# Designing a nanobody against an anti-sigma factor antagonist

The target was an anti-sigma factor antagonist from Eubacteriales bacteria, or possibly one domain of that protein. The site lay across several helices and their neighboring loops, where hydrophobic side chains mingled with polar and charged ones.

Target sequence: MLDINMKENGKELTVELKGELNVGTSPELEQALKGKLEEVDKLIFDLSGLEYISSAGLRVLLFSHQTVSKNGTMIIRNLTDEVKDIFEVTGFSDAMNIE

Starting nanobody, 118 residues long: EVQLVESGGGLVQPGGSLRLSCAASDYTFSDDLVGWYRQAPGKGREFVAAIFVDDFTGYADSVKGRFTISRDNSKNTVYLQMNSLRAEDTAVYYCAAIKGVNTVKFYWGQGTQVTVSS

Structure prediction before any mutation:
């Protein structure tokens, strides 16, 4: 189960995720982001409600980072302890901008 | 027990190329995220490149455009083609297979040394 809340402010997009980002829910996030990543110069993922992330979820975040980095910046905020551990062990905490 | 074995490291001059290979025993790469990582003396291990099950790839900014990760499922092998090597690329390079269902599970190799020196 994944709840996605998106807030647009000019060229800034904030995406709040609650629940789990896995193989079953990652398509929902991909669909919600479709067509939006190339329009922004700042993308913020607020992951305060994200309890779990799988490799499918990491793929979506990495794709988002690479797409936005062509003309902007992606920031990840408010990692839960479990998701933070996953980012650290995968090395993605060094590959992405985490606050 | 799953074992990942890196090969292809060596001594190379700046501007040169190397191709690293990562082969697995008792494990099949085709359904996993596979990554290359590196560690220079006295530093932490850093991400280099990753390839996902659908062949989507990602790279650290420091190697983008110079390194290419690829996979050959018929050989159960993942490669890292390293071009335009620089002194700062000197490190032990590790491959890792990463599987996450309920927890992220890593299988690491023992590493292969890459030295870029004139």

All structures and binding effects described here were predicted by computer, and none was measured. Residues are numbered sequentially along each chain, without an antibody numbering scheme.

In the starting model, the binder's CDR2 loop set Phe52, Asp54 and Phe56 against the target helix bearing Arg59 and Leu62. Its CDR3 loop reached target Tyr52, Ile86, Val89 and Thr90. From the binder's framework, Tyr37 met target Thr90, and Phe47 lay on target Gly91, Phe92 and Ala95. This design served as the first lead, and every change below was made to the binder.

1. Gly58Leu added a side chain at a CDR2 glycine that only grazed target Leu62 and Gln66. Carrying this change, the modelled complex appeared less stable than the current lead. No reliable pose emerged, so the cause was uncertain, though there may have been too little room for leucine. The glycine stayed.

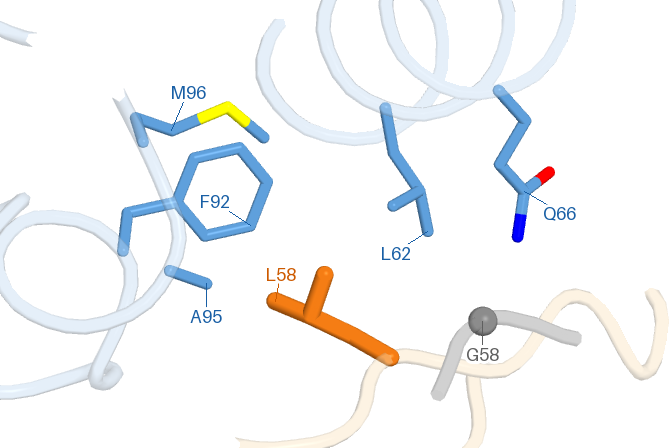
Gly58Leu near target Leu62, Gln66, Phe92 and Ala95, with the old side chain in gray, the new one in orange and target residues in blue. The close-ups each come from a single predicted structure, whose polar contacts are dashed; only those that persist from model to model count as bonds in the text.

2. Phe52Leu replaced a CDR2 ring that rested against target Leu58, Arg59, Leu62 and Phe92. If this change were made, the prediction suggested, binding would probably be compromised. The binder could not be placed with confidence. Leucine kept the hydrophobic character, but it likely lacked the broad, flat surface needed to span this patch.

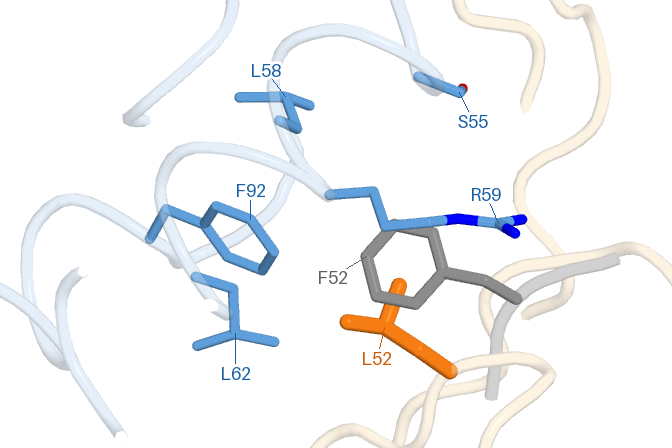
Phe52Leu among target Ser55, Leu58, Arg59, Leu62 and Phe92.

3. Thr103Gly removed a CDR3 side chain at a position that brushed target Tyr52. The model's output was essentially unaltered binding. Glycine made no lasting contact with the target, and the threonine had apparently contributed little. With nothing gained, the change was not kept.

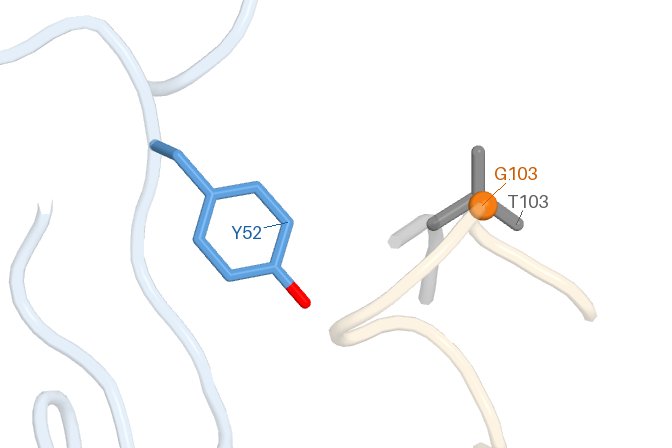
Thr103Gly beside target Tyr52.

4. Phe56Asn put a small polar amide in place of the CDR2 ring lying on target Arg59, Leu62 and Phe63. Honestly, this mutant looked like a big step backward in the prediction. It gave no trustworthy pose, but asparagine was presumably a poor cover for a surface made of leucine, phenylalanine and the hydrocarbon stem of arginine.

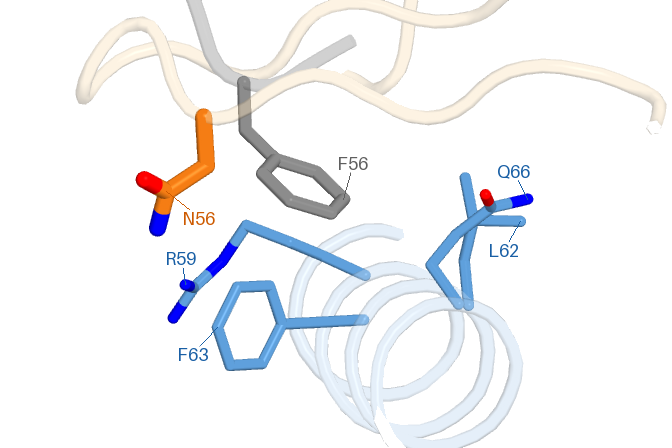
Phe56Asn with target Arg59, Leu62, Phe63 and Gln66.

5. Phe52Gln and Phe106Ile came together. The first ring had touched target Leu58, Arg59, Leu62 and Phe92, and the second, in CDR3, target Val89 and Thr90. The substitutions sharply reduced predicted affinity and left the pose unresolved. Polar glutamine on a largely hydrophobic patch was a plausible cause, although the two effects could not be separated.

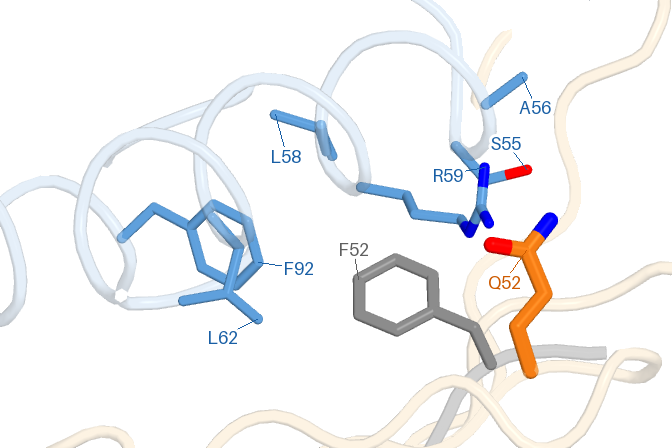
Phe52Gln with target Ser55, Leu58, Arg59, Leu62 and Phe92.

6. Asp54Ser removed the CDR2 carboxylate that formed a salt bridge with target Arg59, while Phe106Tyr added a hydroxyl to the ring on target Val89 and Thr90. In the model, this variant performed worse than the current lead, and no dependable pose was found. Losing the charge pair or burying a hydroxyl could each have been responsible. The starting design remained the current lead.

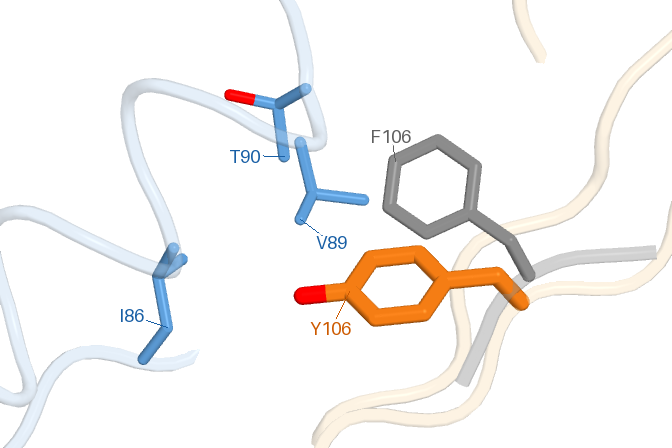
Phe106Tyr near target Ile86, Val89 and Thr90.

7. Gly100Asp altered a CDR3 glycine in faint contact with target Tyr52, Ser54 and Ser55. With the aspartate, the predicted complex appeared more stable, and this design became the current lead. Asp100 itself held no steady contact, but its neighbors rearranged. Binder Val101 now packed against target Ser54, Ile86 and Thr90, while binder Asn102 lost its backbone hydrogen bond to target Tyr52 and binder Val104 left target Ile86. The benefit was probably indirect, with the loss of a flexible glycine favoring a loop shape that seated Val101 better.

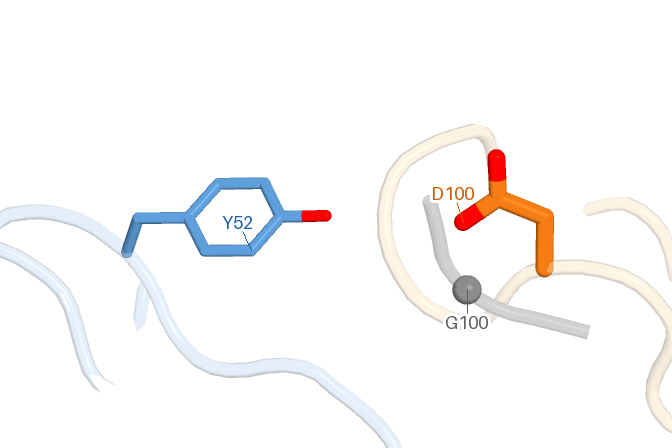
Gly100Asp shown with target Tyr52.

8. Phe56Ile swapped the ring on target Arg59, Leu62 and Phe63 for a branched aliphatic side chain. Were this change made, binding would be expected to suffer. Isoleucine still reached target Arg59 and Phe63 but missed Leu62, suggesting that it was too short. Elsewhere, binder Leu33 and Asp100 gained packing and hydrogen bonds, respectively, with target Ser55, while binder Val101 lost its hold on target Ser54, Ile86 and Thr90.

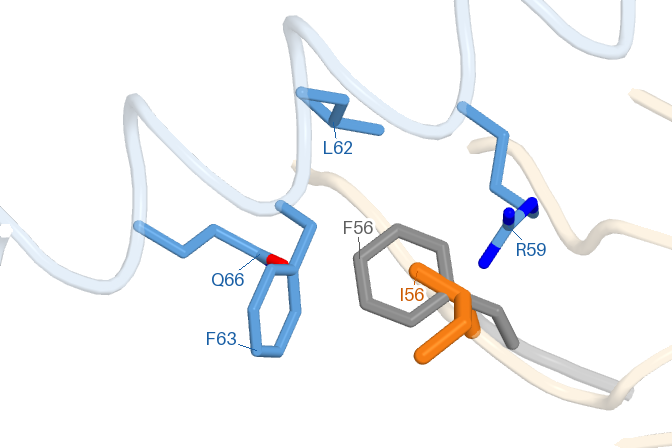
Phe56Ile beside target Arg59, Leu62, Phe63 and Gln66.

9. Asp54Tyr and Phe56Pro replaced both the salt bridge partner of target Arg59 and the ring covering target Arg59, Leu62 and Phe63. Model output for the pair showed impaired binding. Proline touched the same residues as the ring had, but tyrosine only skimmed target Arg59, and binder Ala50 lost its packing on target Phe92. The missing salt bridge may have been the cost, or proline may have strained the loop.

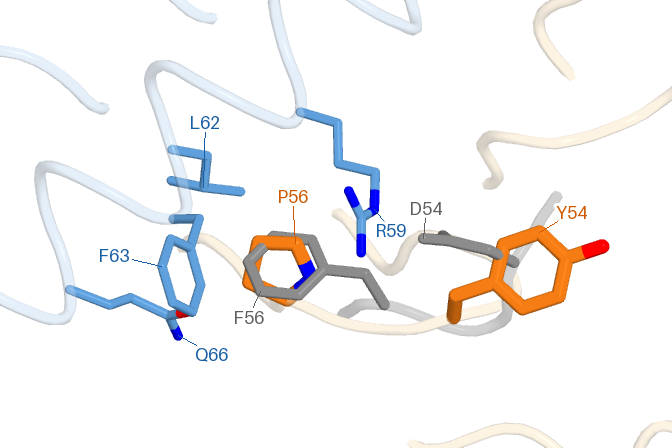
Phe56Pro and Asp54Tyr with target Arg59, Leu62, Phe63 and Gln66.

10. Phe52Asp brought a negative charge to the position packed against target Leu58, Arg59, Leu62 and Phe92. Frankly, the modelled mutant looked like a major setback, and it had no convincing pose. Any attraction to target Arg59 was probably outweighed by losing the ring and by stripping water from a carboxylate among hydrophobic neighbors.

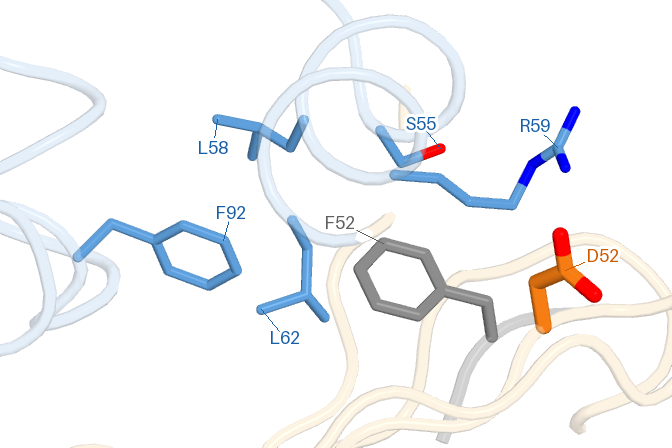
Phe52Asp among target Ser55, Leu58, Arg59, Leu62 and Phe92.

11. Asp54His changed only the residue that paired with target Arg59. The substitution reduced predicted affinity. Histidine found no stable contact and the binder shifted, with its Val101 leaving target Ser54, Ile86 and Thr90 and its Val104 returning to target Ile86. A mostly neutral histidine could not replace the salt bridge, which had likely helped fix the binder's orientation.

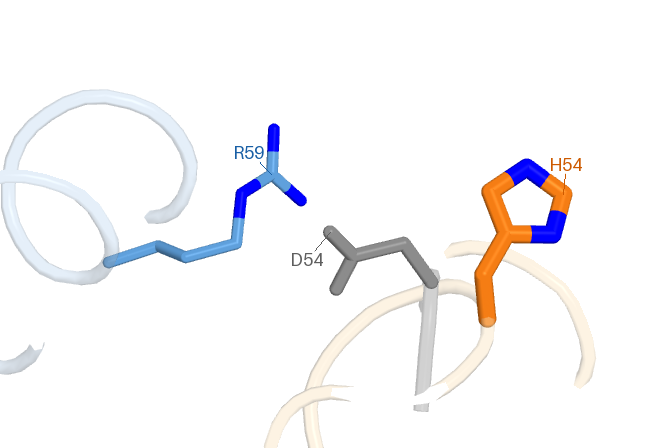
Asp54His beside target Arg59.

12. Ala50Ile enlarged a CDR2 residue on target Phe92, and Val101Ile enlarged a CDR3 residue on target Ser54, Ile86 and Thr90. Against the target, this variant was computed to perform on par with the current lead. Both positions kept their partners, binder Ile101 also reached target Leu58, and binder Leu33 met target Ser55. The extra bulk seemed to fit without bringing a net benefit, and the pair was not carried forward.

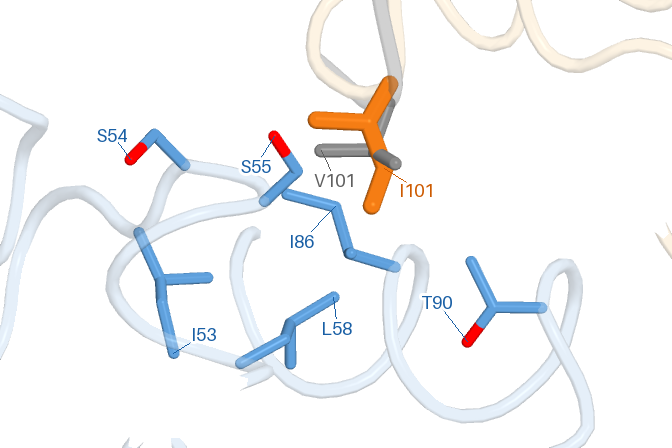
Val101Ile with target Ser54, Leu58, Ile86 and Thr90.

13. Gly58Leu, at the glycine grazing target Leu62 and Gln66, was combined with Val101Arg, at the valine on target Ser54, Ile86 and Thr90. Carrying both, the modelled complex appeared less stable than the current lead. In a shifted pose, the leucine packed on target Phe92, while the arginine merely brushed target Tyr52 and Glu82. Binder Phe47 and Ala50 came off target Phe92, and binder Asp54 lost its packing on target Arg59. The leucine may have displaced its neighbors, and the arginine may have been too long and polar for the valine's niche.

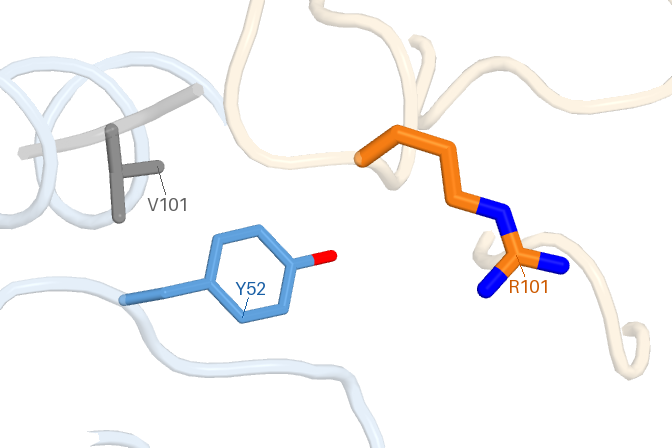
Val101Arg near target Tyr52, with the old binder laid onto the new pose.

14. Val104Leu lengthened a CDR3 side chain that leaned on target Val89. If this change were made, the model indicated, binding would probably improve. Leucine kept that contact and extended to target Asp85 and Ile86, while binder Phe52 picked up target Ser55. The added reach likely let it lie along more of the helix. This design became the current lead, now carrying Gly100Asp and Val104Leu.

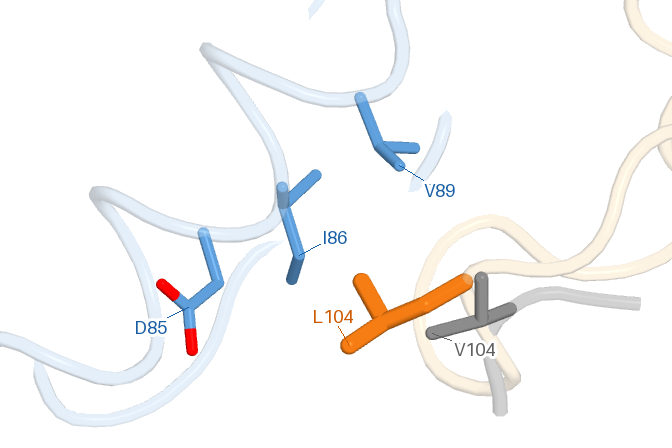
Val104Leu alongside target Asp85, Ile86 and Val89.

15. Phe56Ile was tried on this new background, where the ring still covered target Arg59, Leu62 and Phe63. The model again returned impaired binding. This time isoleucine packed only on target Arg59, and binder Tyr59 lost a backbone hydrogen bond to target Gln66. The altered CDR3 apparently had not eased the need for a broad side chain here.

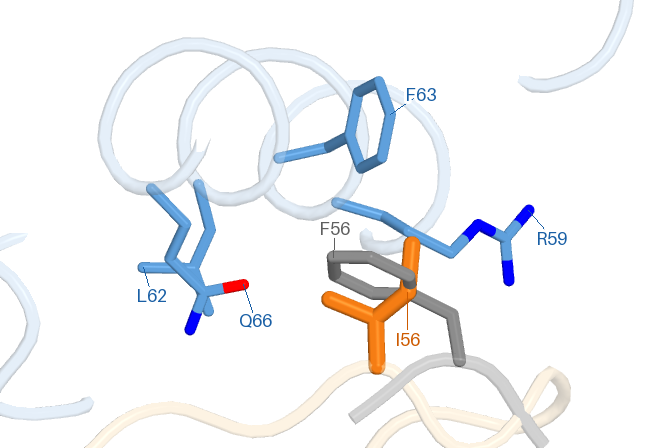
Phe56Ile with target Arg59, Leu62, Phe63 and Gln66.

16. Thr28Gly and Asp32Tyr changed two CDR1 residues, neither in steady contact with the target. Honestly, the double mutant looked like an improvement in the prediction, and it became the current lead. Neither new residue settled against the target, so the contacts did not explain the gain, and neither change could be credited alone.

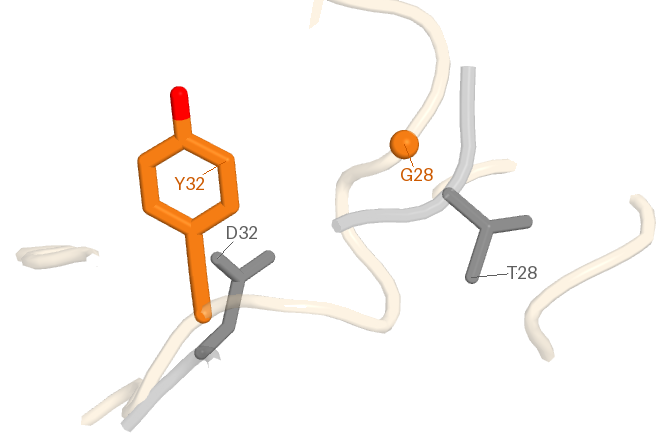
Asp32Tyr and Thr28Gly, with no target residue close enough to be drawn.

17. Phe52Pro removed the ring on target Ser55, Leu58, Arg59, Leu62 and Phe92, and Phe106Met removed the one on target Val89 and Thr90. Together, the substitutions greatly reduced computed affinity, and no credible pose remained. Proline may have left a gap or distorted CDR2, and flexible methionine may have packed less well than a ring. Their shares of the loss were unknown.

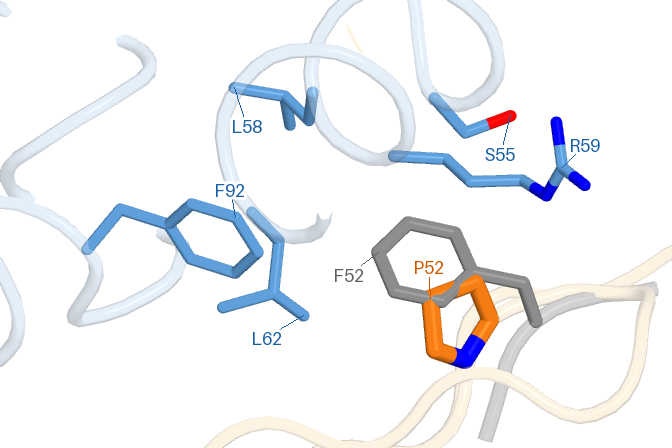
Phe52Pro among target Ser55, Leu58, Arg59, Leu62 and Phe92.

18. Gly58Leu returned on its own, with the glycine still lightly touching target Leu62 and Gln66. This variant was predicted to perform far worse than the current lead. Leucine did pack against target Leu62, Phe92 and Ala95, and binder Val101 gained contact with target Thr90. However, binder Phe47 lost target Ala95, and binder Tyr59 lost its backbone hydrogen bond to target Gln66. The leucine plausibly acted as a wedge, making its own contacts at the expense of the surrounding fit.

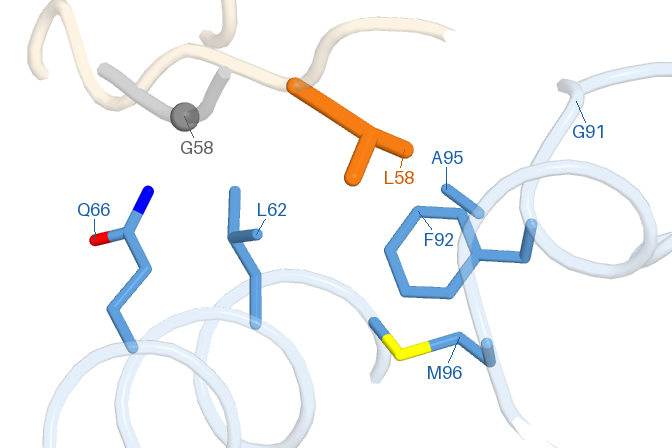
Gly58Leu with target Leu62, Gln66, Phe92 and Ala95.

19. Thr57Asn altered a CDR2 residue that skimmed target Gln66, while Leu104Val shortened the side chain on target Asp85, Ile86 and Val89. With these changes, the computed complex appeared much less stable than the current lead. Asparagine also just skimmed target Gln66, valine retained only target Val89, and binder Val101 gained target Thr90. Undoing the earlier gain at binder position 104 likely contributed, but the asparagine could also have played a part in so large a drop.

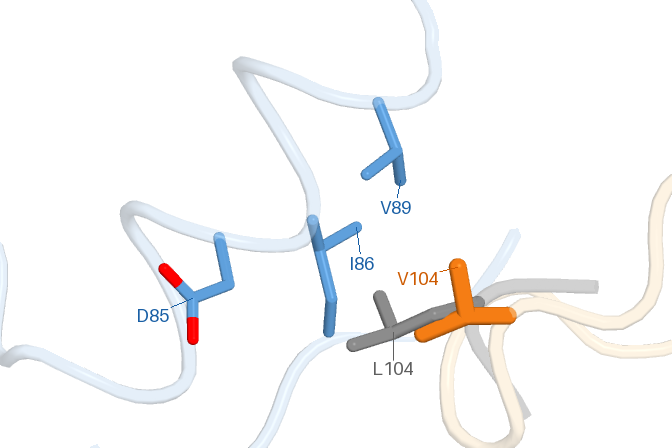
Leu104Val alongside target Asp85, Ile86 and Val89.

The best design overall was design 16, which carried Thr28Gly, Asp32Tyr, Gly100Asp and Val104Leu. It was predicted to bind far better than the starting nanobody, although confidence in its modelled interface was only moderate.

Final sequence: EVQLVESGGGLVQPGGSLRLSCAASDYGFSDYLVGWYRQAPGKGREFVAAIFVDDFTGYADSVKGRFTISRDNSKNTVYLQMNSLRAEDTAVYYCAAIKDVNTLKFYWGQGTQVTVSS

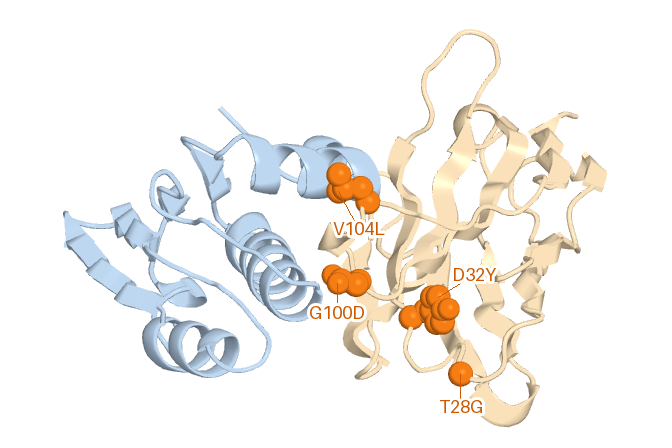
The whole final complex, with the target in pale blue, the binder in pale orange and the side chains that differ from the start as orange spheres.

For this target, the predictions favored a CDR2 with aromatic rings and a well-placed negative charge. Binder Phe52 spanned the patch around target Leu58, Leu62 and Phe92, binder Phe56 covered target Arg59, Leu62 and Phe63, and binder Asp54 formed the salt bridge with target Arg59. Every design that changed one of these fared worse. Binder Phe106, on target Val89 and Thr90, also seemed worth keeping, though it was never changed alone. The binder's framework contacts through Tyr37 and Phe47 went untested.

In the binder's CDR3, the predictions favored aspartate over glycine at 100, a branched hydrophobic residue at 101, and leucine at 104 to reach along target Asp85, Ile86 and Val89. They also favored the CDR1 pair, for reasons that stayed unclear. They argued against smaller or polar replacements at binder positions 52 and 56, against losing the charge at 54, and against a bulky leucine at 58, where glycine did better even when leucine touched more of the target.